User: What surface does this nanobody cover on its target, a bacterial GST N-terminal domain-containing protein?

Target: MECLGPAEEPAKDHLALYYFDGCPFCVRVMRAIDTLRLNVELRNIYENREYLNELREVRGRTTVPVLRITSADGEDRWMPESADIVRYLQATYGQAAA

Starting nanobody: DVQLVESGGGLVQAGGSLRLSCAASGFTLSDYNMYWGRQAPGKGREWVSDIMPFYDVIYYASSVKGRFTISRDNAKNTLYLQMNNLKPEDTALYYCVKDPFFQDGRGETVWGQGTQVTVSS

Reply: It covers several loops and neighbouring helices, where the target presents aromatic rings (F20, F25, Y46), arginines (R49, R56, R61) and exposed backbone. Numbering is sequential along each chain and follows no antibody scheme. All structures and effects on binding here are computed rather than measured.

User: What do the binder swaps Y55G and Q103Y do?

Reply: Computed binding goes down. Binder Y55 hydrogen-bonds to the target's D21 backbone, and binder Q103 to target S82. Glycine removes the first side chain and tyrosine may crowd the second site, but the variant cannot be placed reliably.

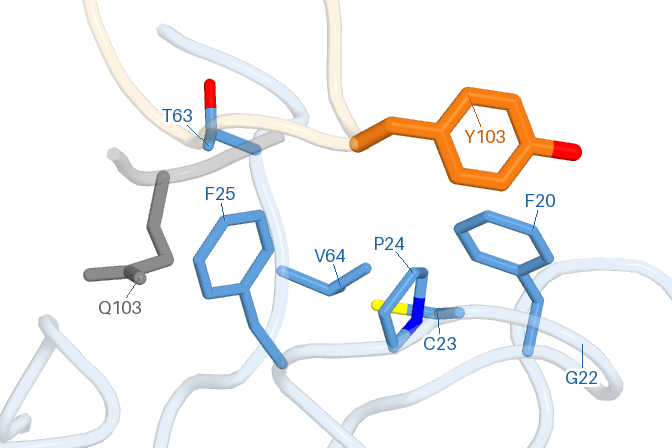
Q103Y overlaid on the earlier pose near target F25 and V64, with the old side chain gray, the new one orange and target residues blue. Dashes in these pictures mark polar contacts in a single prediction; the text goes by what most predictions agree on, which may be fewer bonds.

User: And Y59V alone?

Reply: It lowers predicted binding. In CDR2, Y59 hydrogen-bonds to the backbone of target I45 and Y46 and rests against target R49 and L52. The new pose is uncertain, but valine lacks the hydroxyl and probably the reach for those jobs.

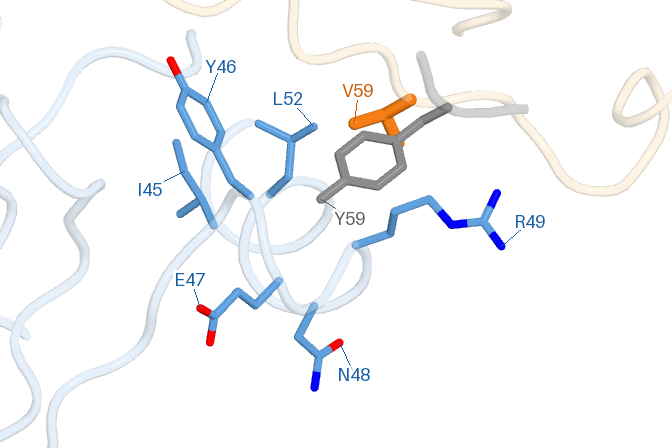
Y59V beside target I45, Y46, R49 and L52.

User: What about D99Y with F102Y?

Reply: Modelled binding drops, leaving no dependable pose. In CDR3, D99 hydrogen-bonds to target T62, while F102 lies against target F20, C23, P24 and F25. Either replacing the small acid or adding a hydroxyl to that nonpolar patch could be responsible.

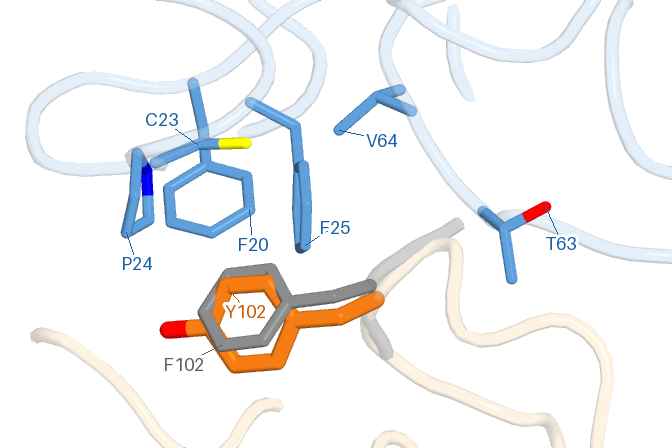
F102Y beside target F20, C23, P24 and F25.

User: How do Y35R, F101Y and G107L fare?

Reply: Together they take computed binding down. Originally, binder Y35 meets target R56, binder F101 meets target F20, and binder G107 grazes target R61. With the variant's placement unresolved, the contacts cannot single out a cause.

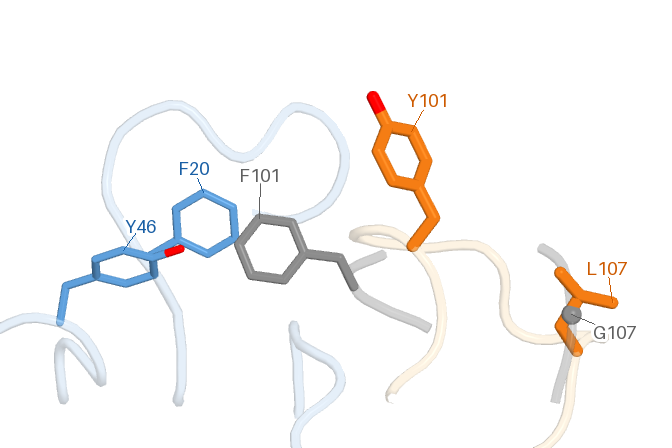
F101Y and G107L overlaid on the earlier pose, with target F20 and Y46.

User: What happens with D104I?

Reply: Predicted binding falls. Binder D104 sits against target F25, so a hydrophobic replacement might seem suitable, yet no clear pose emerges. The aspartate may help shape CDR3 or keep its edge solvated.

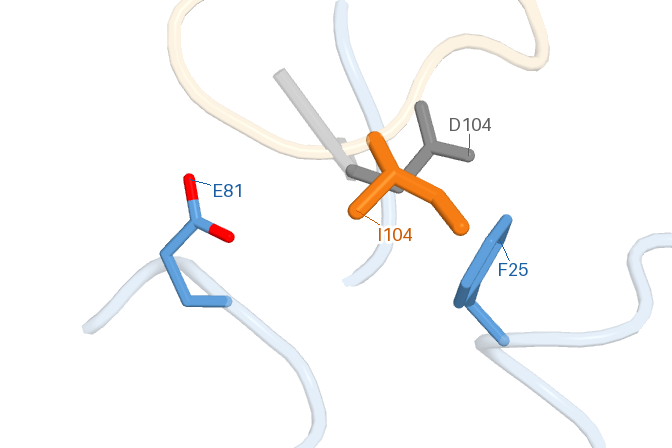
D104I overlaid on the earlier pose near target F25 and E81.

User: And F54G, D104F and E108I?

Reply: Computed binding goes down, and the new contacts are uncertain. The variant removes a CDR2 ring from target F20, replaces the aspartate beside target F25, and loses a glutamate that skims target R61. Their separate costs are unknown.

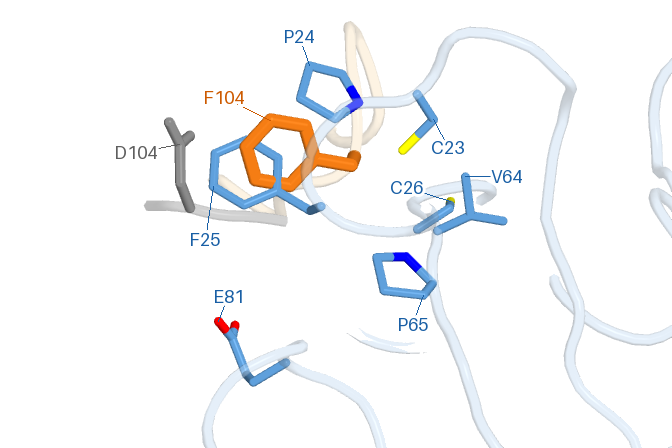
D104F overlaid on the earlier pose near target P24, F25 and E81.

User: What do M52L and Q103I give?

Reply: Computed binding goes up, making this variant the current lead. Binder L52 keeps methionine's contact with target Y46 but not with target L52. Binder I103 finds no stable partner, giving up glutamine's hydrogen bonds to target S82. These lost contacts do not explain the gain.

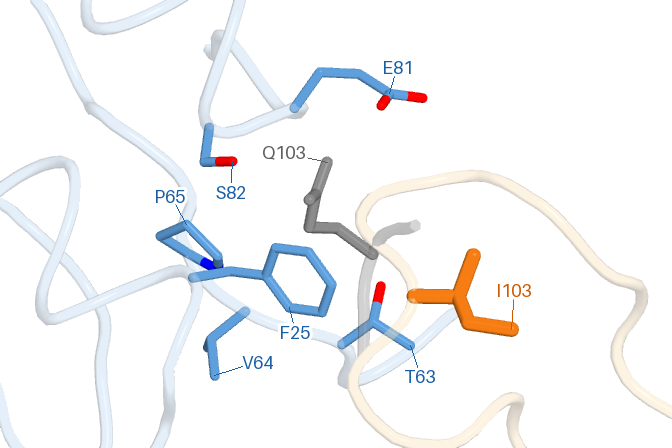
Q103I beside target F25, V64, E81 and S82.

User: From that lead, what about L52W and G105I?

Reply: Predicted binding plunges. Binder L52 sits against target Y46, and binder G105 only brushes target R61. Tryptophan may be too bulky, or isoleucine may restrict a loop that needs glycine's flexibility; there is no trustworthy pose to decide.

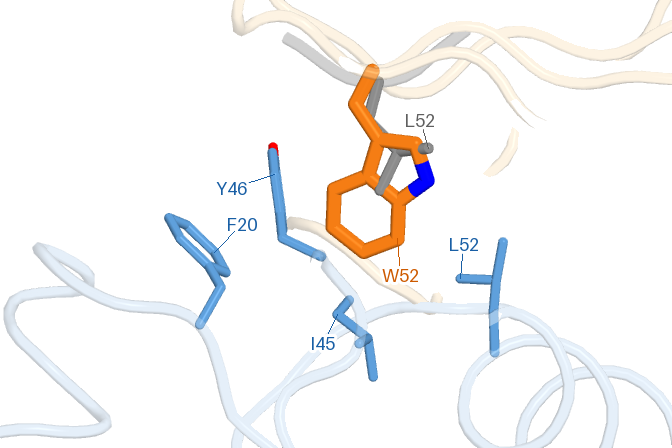
Binder L52W overlaid on the earlier pose near target I45, Y46 and L52.

User: And P100A with T109V?

Reply: The pair raises modelled binding and joins the current lead. Binder A100 keeps proline's contact with target R61 but loses target T63. Binder V109 settles against that arginine, which threonine hardly reaches. Valine may suit the arginine's aliphatic stretch, though neither swap is isolated.

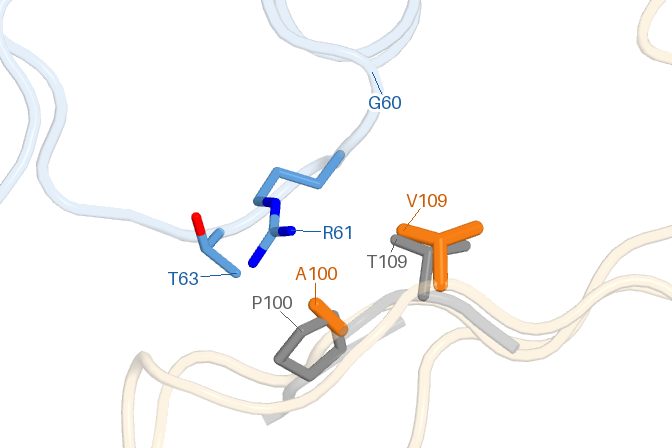
P100A and T109V beside target G60, R61 and T63.

User: What does E108Q do?

Reply: Computed binding stays about level, so the swap is not kept. Binder E108 only skims target R61, and glutamine makes no lasting contact, suggesting that this charge matters little.

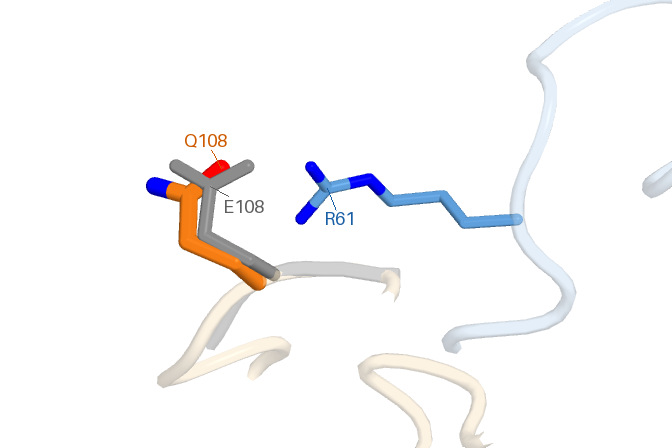
E108Q with target R61.

User: How about Y59T and D99T?

Reply: Predicted binding goes far down, with no settled pose. In the current lead, Y59 hydrogen-bonds along the target backbone from I45 to N48, and binder D99 bonds to target T62. Threonine has a hydroxyl, but probably replaces neither tyrosine's reach nor aspartate's carboxylate.

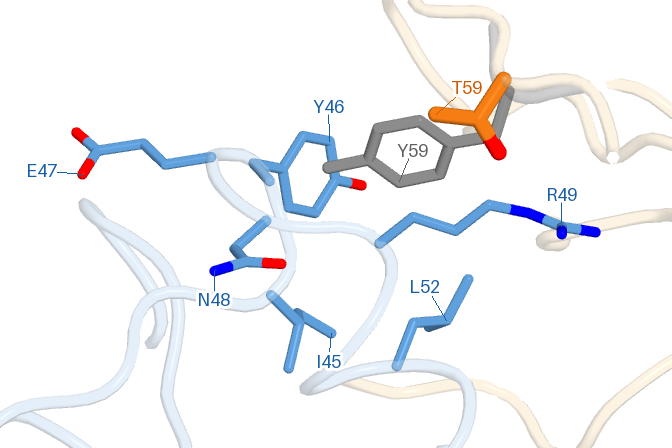
Y59T overlaid on the earlier pose beside target I45 through R49.

User: And D50Q with Y55I?

Reply: Modelled binding falls steeply. Binder D50 forms salt bridges with target R49 and R56, which neutral glutamine cannot do. Isoleucine likewise cannot supply tyrosine's hydrogen bond to the target's D21 backbone. Both losses may matter, though the resulting arrangement is unclear.

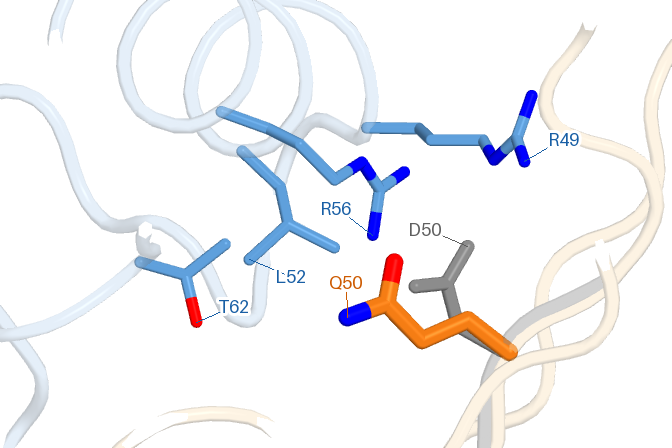
D50Q overlaid on the earlier pose near target R49 and R56.

User: What comes of Y59Q, G105H and G107D?

Reply: There is a large drop in computed binding, and no reliable placement. The binder loses the tyrosine lying along target I45 to N48, plus glycines near target E81 and R61. Binder G107 bonds to that arginine through its backbone, a geometry that a side chain might disturb.

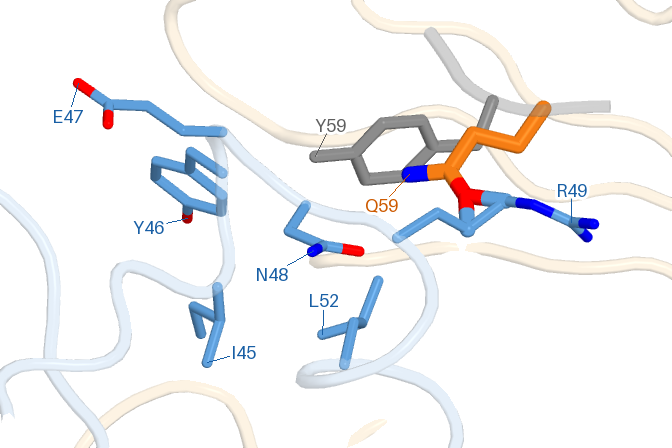
Y59Q beside target I45 through R49 and L52.

User: What about N33L, L52M and Y55R?

Reply: Predicted binding goes down. Binder L33 touches target T62 without asparagine's hydrogen bond, and binder R55 stays against target Y46 but loses the bond to target D21. Binder M52 adds contact with target I45, so extra packing apparently fails to offset the lost polar contacts.

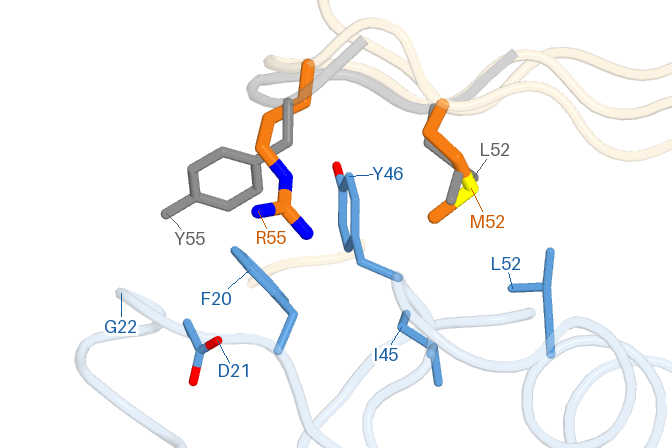
Binder Y55R and L52M beside target D21, I45 and Y46.

User: And Y35F alone?

Reply: Computed binding rises, and this becomes the current lead. The CDR1 ring stays against target R56 and now also meets target T62, suggesting that the hydroxyl is unnecessary there. CDR3 contacts shift too: I103 reaches target F25, the binder's G105 backbone bonds to target R61, and binder F102 leaves target C23.

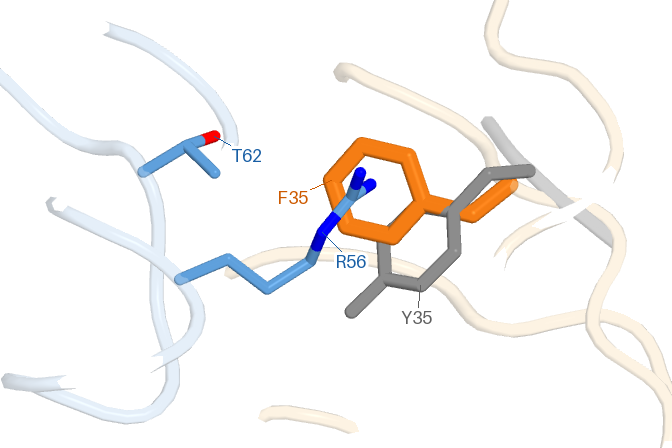
Y35F beside target R56 and T62.

User: What does F101I change?

Reply: Predicted binding is essentially unchanged, so the current lead stands. Binder F101 only grazes target T63, whereas isoleucine nestles against target F20, I45 and Y46 and pairs backbone to backbone with target V64. Losses elsewhere, including binder I103 leaving target F25, may cancel the benefit.

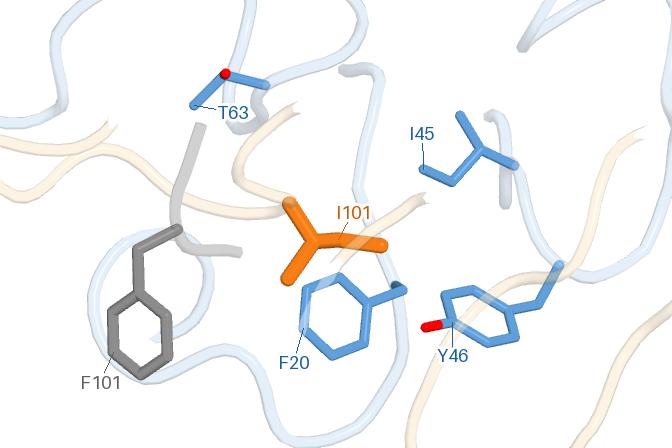
F101I near target F20, I45 and Y46, with the old binder overlaid on the new pose.

User: How do D50N, P53I and Y59R fare?

Reply: They send modelled binding sharply down and leave the pose undetermined. CDR2 loses the charge that pairs with target R49 and R56, a proline near target Y46, and the tyrosine that bonds to the target backbone. Adding arginine near target R49 may also bring repulsion.

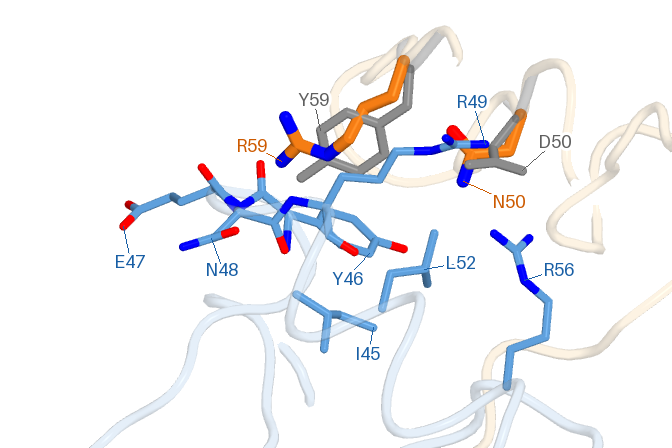
Y59R and D50N overlaid on the earlier pose near target Y46, R49 and R56.

User: And F35R, F101I and I103Q?

Reply: Computed binding goes up, and all three swaps are kept. Binder I101 again fits against target F20, I45 and Y46. Where binder I103 meets only target F25, glutamine also hydrogen-bonds to target E81 and S82, and both new CDR3 residues pair with the target's V64 backbone. Binder R35 still lies against target R56, now bringing like charges together, and binder D50 loses its salt bridge to target R49. The CDR3 contacts may outweigh those costs, but no swap can be credited alone.

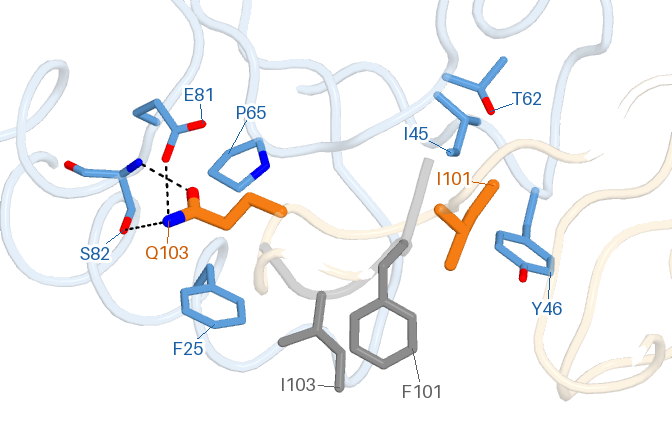
I103Q and F101I beside target F25, I45, Y46, E81 and S82.

User: Which design ranks best overall?

Reply: That variant does, with predicted binding far above the start. It differs from the starting nanobody by Y35R, M52L, P100A, F101I and T109V.

Its sequence: DVQLVESGGGLVQAGGSLRLSCAASGFTLSDYNMRWGRQAPGKGREWVSDILPFYDVIYYASSVKGRFTISRDNAKNTLYLQMNNLKPEDTALYYCVKDAIFQDGRGEVVWGQGTQVTVSS

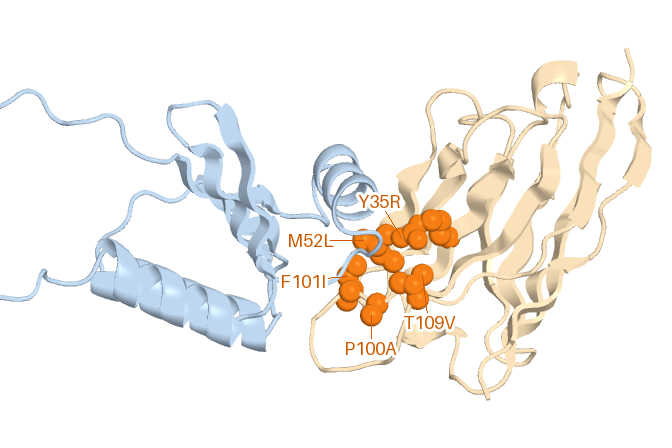
The whole final complex, with the target pale blue, the binder pale orange and side chains that differ from the start as orange spheres.

User: What does this target want from a binder?

Reply: In CDR2, the predictions favor tyrosine at 59, reaching the target backbone from I45 to N48; every variant replacing it fares worse. They also favor aspartate at 50 facing target R56, tyrosine at 55 bonding to target D21, and a medium-sized hydrophobic residue at 52 against target Y46, though that evidence comes from combined swaps.

With the same caveat, they favor binder N33 and D99 as hydrogen-bond partners for target T62, binder F54 and F102 against target F20, and compact nonpolar residues at binder 100 and 109, near target R61. Binder I101 and Q103 fit well together along target V64, although F101I alone is neutral and isoleucine at 103 also appears in an improved variant. At binder 35, phenylalanine beats tyrosine, while arginine's own contribution is unresolved.

The predictions argue against hydrophobic replacements for binder D104 and, less directly, against neutralizing binder D50, putting tryptophan at 52, or adding side chains to the CDR3 glycines at 105 and 107.